# Tuning a minibinder against an SMI1/KNR4 family protein

Target, an SMI1/KNR4 family protein from Bacteroidota: MLKLKELREKWVIENTLYGSAADPEYLRSFQKENNVIIPEDLMTYFKSLNGTGGECTNELYEFYSIDRIVKVKDEFKNKKGIPDYKGLLAINEISKLYVFANFTFDLFVYAIKLYPDFSDENEVYILCGEKYQKIANSFSEFVELYLNDAKELYFPTRE

Starting minibinder, 85 residues: MKKYDSTVFVFRVNGKAYQYVYADGKVYGPVYIDGNVVLTNELYDNVKDDAEAERKIREYLKERYDGPIELVVQESFTSEVEIKR

Predicted structure:
Amino acid sequence: MLKLKELREKWVIENTLYGSAADPEYLRSFQKENNVIIPEDLMTYFKSLNGTGGECTNELYEFYSIDRIVKVKDEFKNKKGIPDYKGLLAINEISKLYVFANFTFDLFVYAIKLYPDFSDENEVYILCGEKYQKIANSFSEFVELYLNDAKELYFPTRE
Amino acid sequence: MKKYDSTVFVFRVNGKAYQYVYADGKVYGPVYIDGNVVLTNELYDNVKDDAEAERKIREYLKERYDGPIELVVQESFTSEVEIKR
Repeated sequence: MLKLKELREKWVIENTLYGSAADPEYLRSFQKENNVIIPEDLMTYFKSLNGTGGECTNELYEFYSIDRIVKVKDEFKNKKGIPDYKGLLAINEISKLYVFANFTFDLFVYAIKLYPDFSDENEVYILCGEKYQKIANSFSEFVELYLNDAKELYFPTRE
Repeated sequence: MKKYDSTVFVFRVNGKAYQYVYADGKVYGPVYIDGNVVLTNELYDNVKDDAEAERKIREYLKERYDGPIELVVQESFTSEVEIKR
């Protein structure tokens, strides 16, 4: 299901395998403080690779360790840049999304929906300024898109 | 900070991505800052539109790298940015 081995291999090749297993106590605290359940695939990822260690890949992706995972609202409420994400912050559909990665210094942001109870799906969205779109139903599905450089990782050009 | 119409270009060459920003008639090279974008590395001036910006960036990349140059992203925004002259 989760292609963790392939993900590790990619980051070895790119010399960005700098993450280290998350502290189990931090994972428990995160779930309690945010009133969420981390799905098993994402939990496995945090307990092993746990992001790119504060580095960007050659393709300019940065995957976050658990200590950087915050709600989209909290990540962007005080930030300015290209693009500007403030137009999304009041939208209910994105209110329970947690940022776990970005492409090219927040040009695109990837966020996963976390629920207070067990869920069969944890939707992943791509965000770009005021635009958003669901692109996967789990972290595992997102990783497959990423490993295949799938078109879903990008918004089409502005019309 | 000022609001500008800008276009972000991301190219890929030999598996590595490069970001450029076209704003205010100028093309800027890669921008790396803590939480905000600052345009400081002017590469070209008097660039009239996105098409010319793309051509200029491709010329810049061809001068520095061997291999196919793939345009991965072209996105336009009106955003607040800091431009250092």

The target's site combined a hydrophobic strand surface (Phe103, Leu107, Phe108, Cys128) with loops bearing Asn58, Ile82, Phe105, Asp149 and Tyr154. The binder met it mainly through strands 1, 2 and 4. All structures and binding outcomes here were computed, not measured.

## Strand 4 and the binder's loop

Round 1 changed Val73 to Pro and Glu75 to Arg, both on strand 4, which the model suggested would severely hinder recognition. Val73 had rested on target Phe103, Leu107 and Phe108, while Glu75 paired with target Lys131. The variant could not be placed reliably. Proline may have distorted the strand, or arginine may have repelled the lysine.

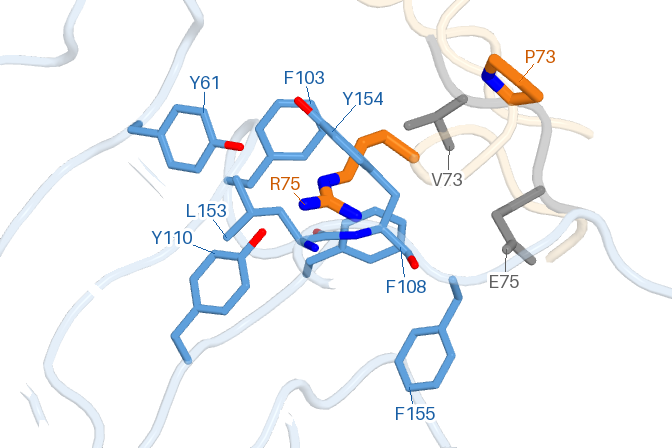
Val73 to Pro and Glu75 to Arg on the earlier pose, near target Phe103 and Phe108, with old side chains gray, new ones orange and target residues blue. Only one of the repeated predictions is pictured each time, with dashes for its possible hydrogen bonds; the text follows the consensus of the predictions, so the two can differ.

Round 2 changed loop residue Tyr32 to Glu, and estimated affinity rose far above the starting design's. Tyrosine had made no consistent contact, and glutamate only grazed target Phe105. However, binder Val31 now met Phe105, and binder Asn36 formed a backbone hydrogen bond with target Ile82, suggesting that the loop had settled differently. This became the current lead.

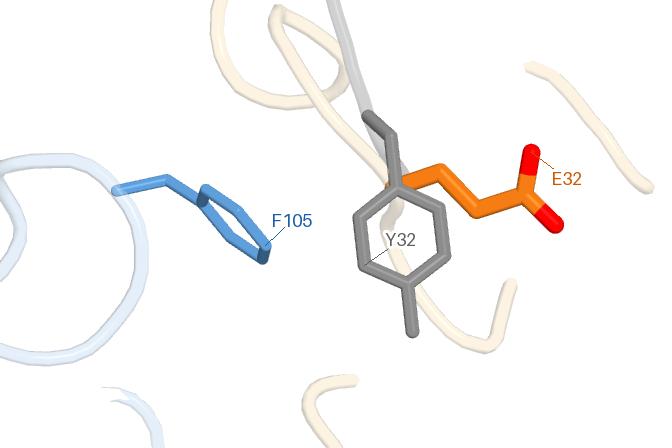
Tyr32 to Glu beside target Phe105.

In round 3, Glu32 to Lys gave a badly compromised predicted affinity. Lysine had no lasting contact, and the new Val31 and Asn36 interactions vanished. Charge here may have influenced how the loop lay.

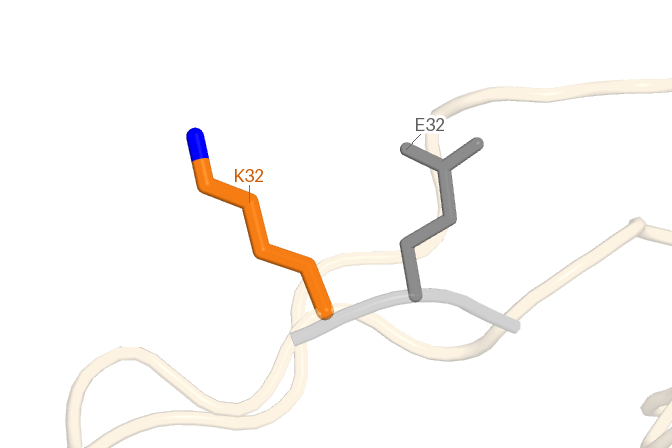
Glu32 to Lys, with the old binder overlaid on the new pose and no target residue close enough to draw.

## Strands 1 and 2 and their neighbors

Round 4 changed Val8 to Ile and Arg12 to Val on strand 1, which by the model's account likely weakened binding greatly. Ile8 still touched target Leu107, but Val12 lost arginine's salt bridge to target Asp149 and hydrogen bond to Tyr154. Losing that polar anchor seemed the likelier cause.

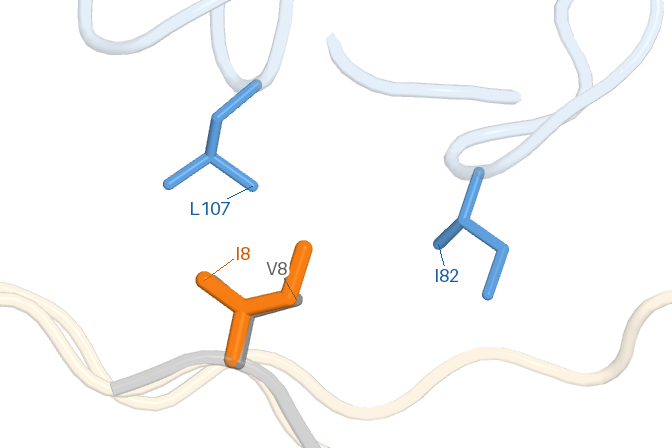
Val8 to Ile near target Ile82 and Leu107.

For round 5, Val10 to Ile on strand 1 with Glu75 to Asp, the predicted binding call was a large loss. Ile10 kept target Phe103 and Thr104 and added Leu107, while Asp75 retained the bridge to target Lys131. Crowding or aspartate's poor strand propensity were possible causes, but the contacts did not settle it.

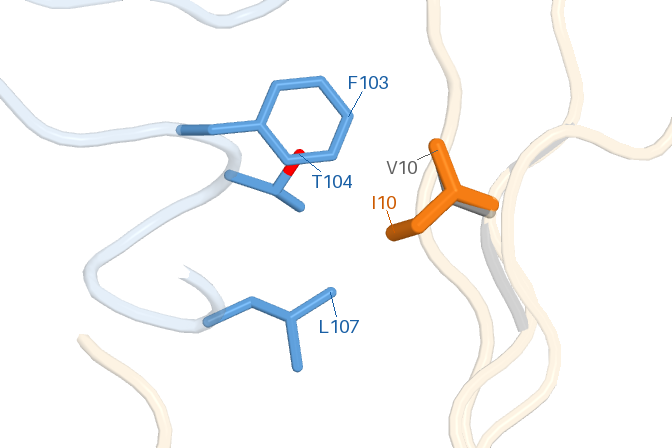
Val10 to Ile among target Phe103, Thr104 and Leu107.

Round 6 paired Arg12 to Lys with Ser79 to Thr on strand 4, and the prediction placed it below the current lead. Lysine bridged target Glu59 and Asp149 but dropped the Tyr154 hydrogen bond. Threonine stayed against target Ile82 but lost serine's bond to the Gly81 backbone. Either loss could have mattered.

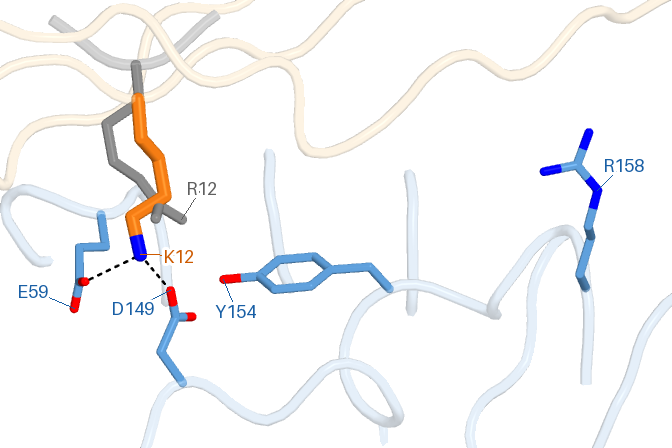
Arg12 to Lys near target Glu59, Asp149, Tyr154 and Arg158.

Round 7 brought Ala17 to Val on strand 2 and Ser79 to Ile, which the model suggested would strongly impair recognition. Val17 kept alanine's backbone bond to target Asn58 and packing against Glu59 and Leu60, and also reached Phe103. Ile79 lost the bond to target Gly81. Extra bulk may have been awkward at either position.

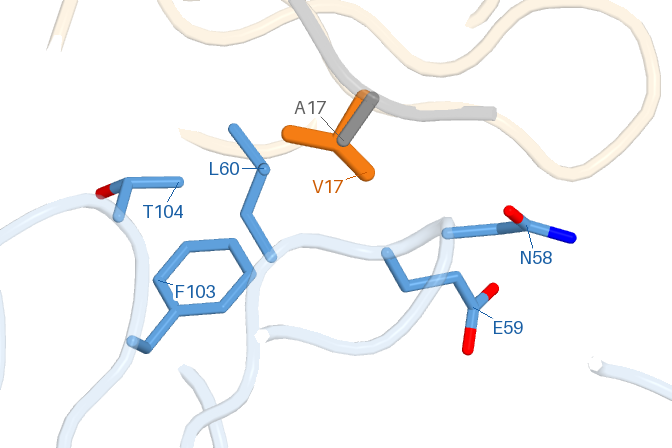
Ala17 to Val near target Asn58, Glu59, Leu60 and Phe103.

Round 8 tested Arg12 to Lys alone, and estimated affinity was lower than the current lead's. Lysine held both target Asp149 and Tyr154 and added Glu59, so its contacts did not explain the drop. Arginine's broad, flat guanidinium group perhaps fitted better.

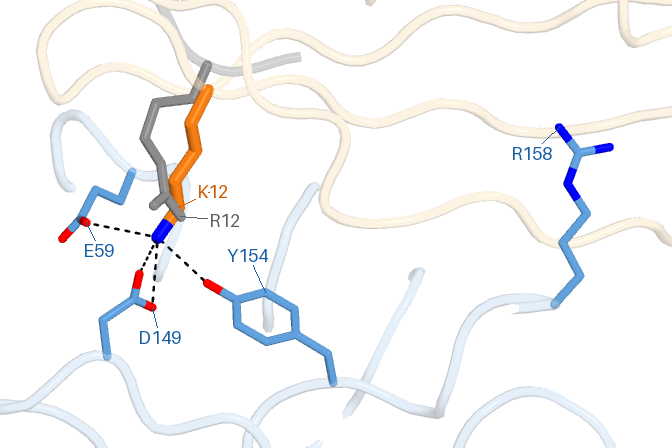
Arg12 to Lys with target Glu59, Asp149, Tyr154 and Arg158.

In round 9, Ala17 to Glu and Glu32 to Leu left predicted affinity severely compromised, and no dependable pose emerged. Alanine had sat against target Glu59 and Leu60, where a long acidic side chain could suffer crowding and repulsion. Removing the favorable Glu32 may also have contributed.

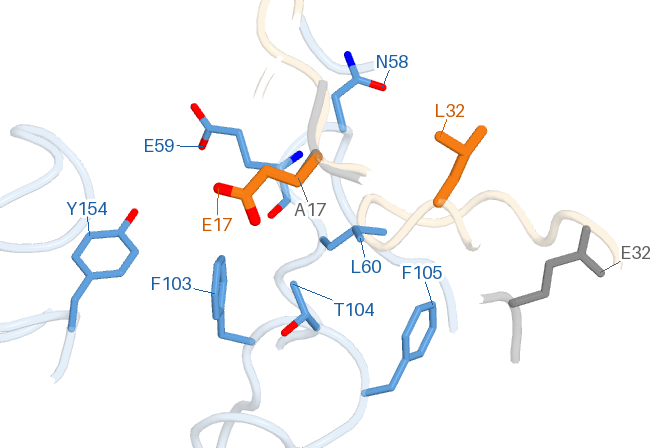
Ala17 to Glu and Glu32 to Leu on the earlier pose, near target Glu59, Leu60 and Phe105.

## Around target Ile82, Thr104 and Phe108

Round 10 changed Ser6 to Thr on strand 1 and Glu75 to Leu, which according to the model likely enhanced binding. Thr6 packed against target Ile82, which serine had only brushed, and Leu75 traded the Lys131 salt bridge for contact with target Phe108. Binder Val8 also reached Ile82, and binder Gln19 hydrogen bonded to target Thr104. Better hydrophobic burial plausibly helped, though neither substitution was tested alone. Both joined Glu32 in the current lead.

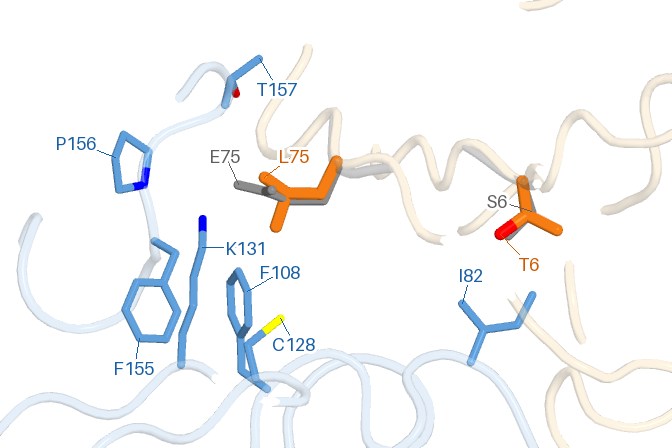
Ser6 to Thr and Glu75 to Leu near target Ile82, Phe108 and Lys131.

The computed binding call for round 11, Ser79 to Asn, was a loss. Asparagine kept target Ile82 and added Pro83 and a bond to the Gly81 backbone, but binder Asn36 stopped packing on Ile82. The larger side chain may have disturbed that neighborhood.

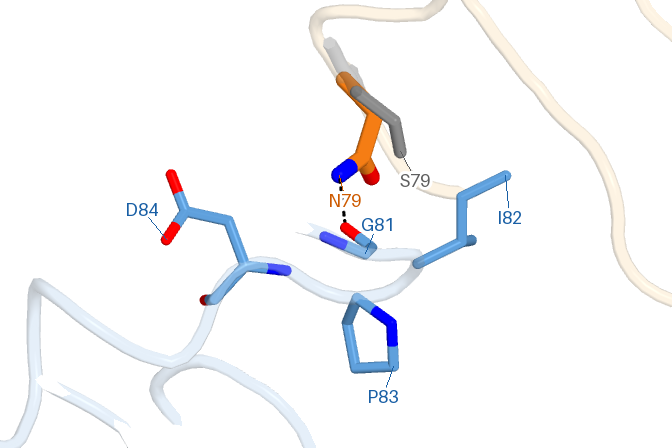
Ser79 to Asn beside target Gly81, Ile82 and Pro83.

Round 12 changed Asp5 to Asn on strand 1 and Gln19 to His on strand 2, and the prediction put it behind the current lead. Position 5 made no steady contact either way. Histidine touched target Thr104 without glutamine's hydrogen bonds, and binder Val8 and Val21 left target Ile82. His19 was therefore the likelier cause.

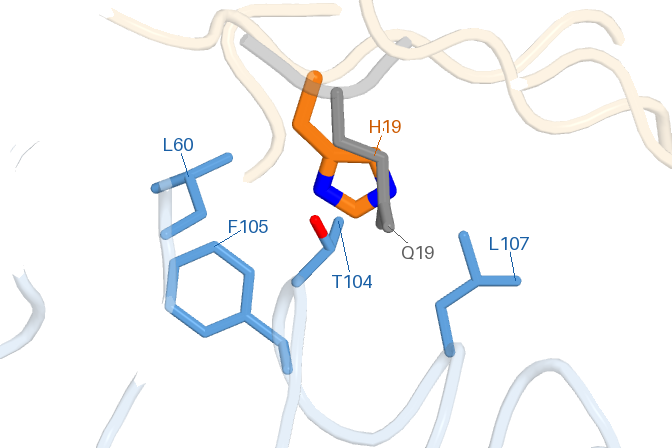
Gln19 to His near target Leu60, Thr104 and Phe105.

## The Tyr154 side and the Ile82 loop

In round 13, the model suggested that Val72 to Ile on strand 4 left recognition essentially unchanged. Both residues lay against target Tyr154 and made a backbone bond to Thr157, so there was apparently room for the added carbon. Binder Gln19 lost its hydrogen bonds, suggesting they were not essential. The current lead kept valine.

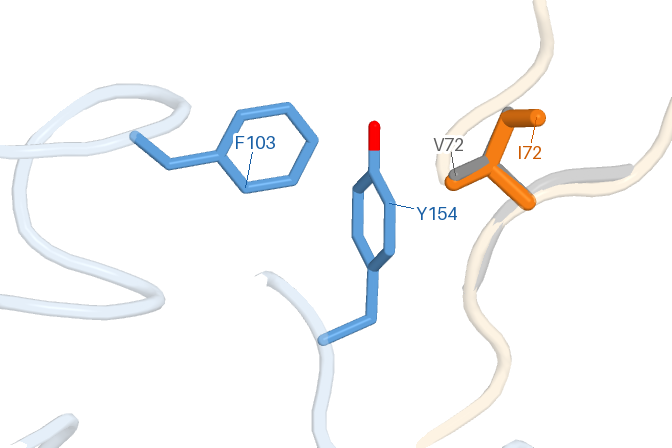
Val72 to Ile near target Phe103 and Tyr154.

Round 14 tried Arg12 to Lys in the updated background, and estimated affinity fell below the current lead's. Lysine again kept target Asp149 and Tyr154 and added Glu59. Binder Met1 lost target Lys80 and binder Val8 lost Ile82, hinting at a small shift in pose.

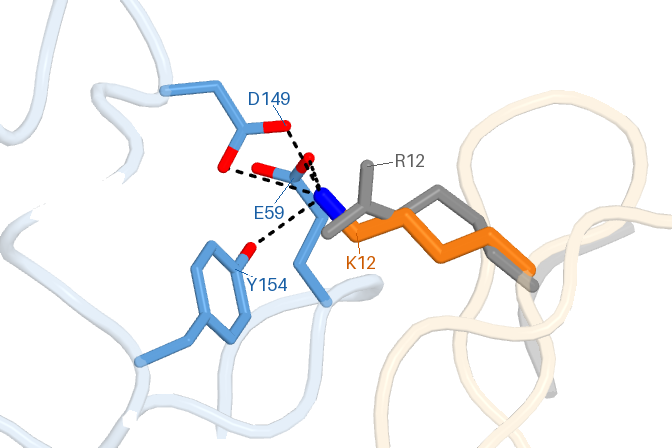
Arg12 to Lys among target Glu59, Asp149 and Tyr154.

In round 15, Val21 to Trp on strand 2 and Asn36 to Phe in the loop reduced predicted affinity. Both original residues had touched target Ile82, with Asn36 also hydrogen bonding to its backbone. Neither aromatic replacement kept a steady contact, perhaps because the rings did not fit there.

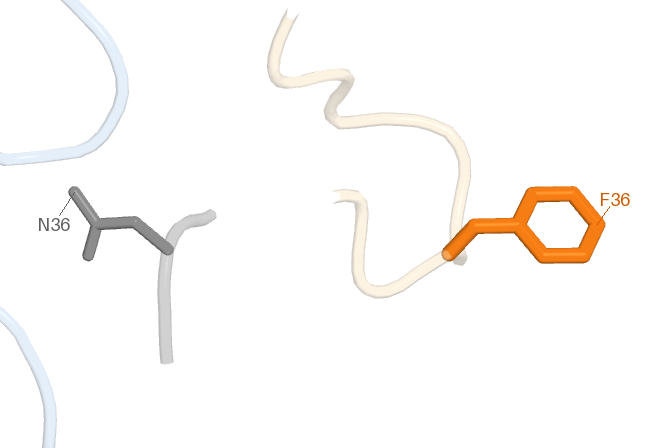
Asn36 to Phe, with the old binder overlaid on the new pose and no target residue close enough to draw.

Round 16 combined Val21 to Thr with Val72 to Ile, which the model indicated likely diminished binding. Thr21 lost target Ile82, as did binder Thr6 and Val8. Ile72 kept target Tyr154 but not the Thr157 bond. Since Ile72 alone had been neutral, the polar threonine probably disrupted the hydrophobic cluster.

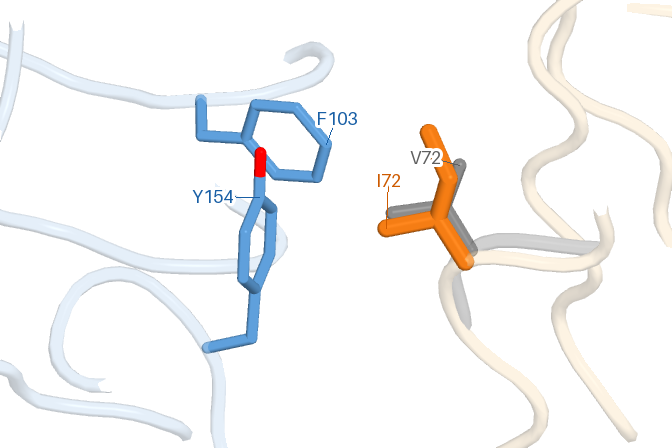
Val72 to Ile beside target Phe103 and Tyr154.

## What this target wanted

The best design came from round 10, carried Ser6 to Thr, Tyr32 to Glu and Glu75 to Leu, and was predicted to bind far better than the start.

Final sequence: MKKYDTTVFVFRVNGKAYQYVYADGKVYGPVEIDGNVVLTNELYDNVKDDAEAERKIREYLKERYDGPIELVVQLSFTSEVEIKR

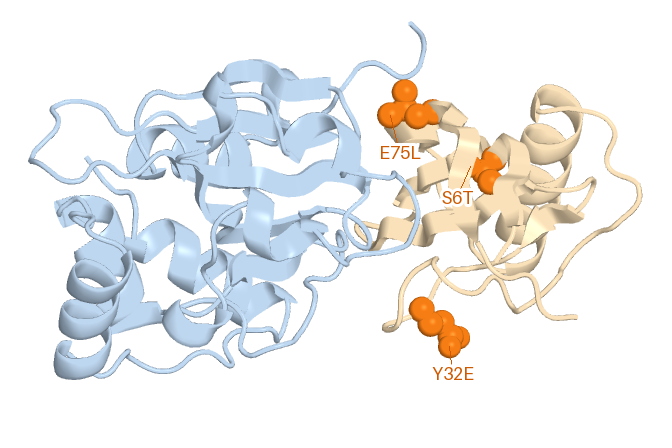
The final complex, with the target pale blue, the binder pale orange and side chains differing from the start as orange spheres.

The predictions favored compact binder side chains around target Ile82 (Thr6, Val8, Val21, Asn36 and Ser79) and nonpolar ones (Val10, Val73, Leu75 and Phe77) over the target's hydrophobic strands. They also favored Arg12 facing target Asp149 and Tyr154, a small Ala17 beside target Asn58, Gln19 near target Thr104, and Glu32 in the binder's loop. Binder position 72 accepted valine or isoleucine.

The substitutions to avoid, by these predictions, were lysine at binder positions 12 or 32 and asparagine at 79. Evidence from pairs argued less firmly against proline at 73, larger residues at 10 or 17, polar or bulky ones at 21, and an aromatic ring at 36.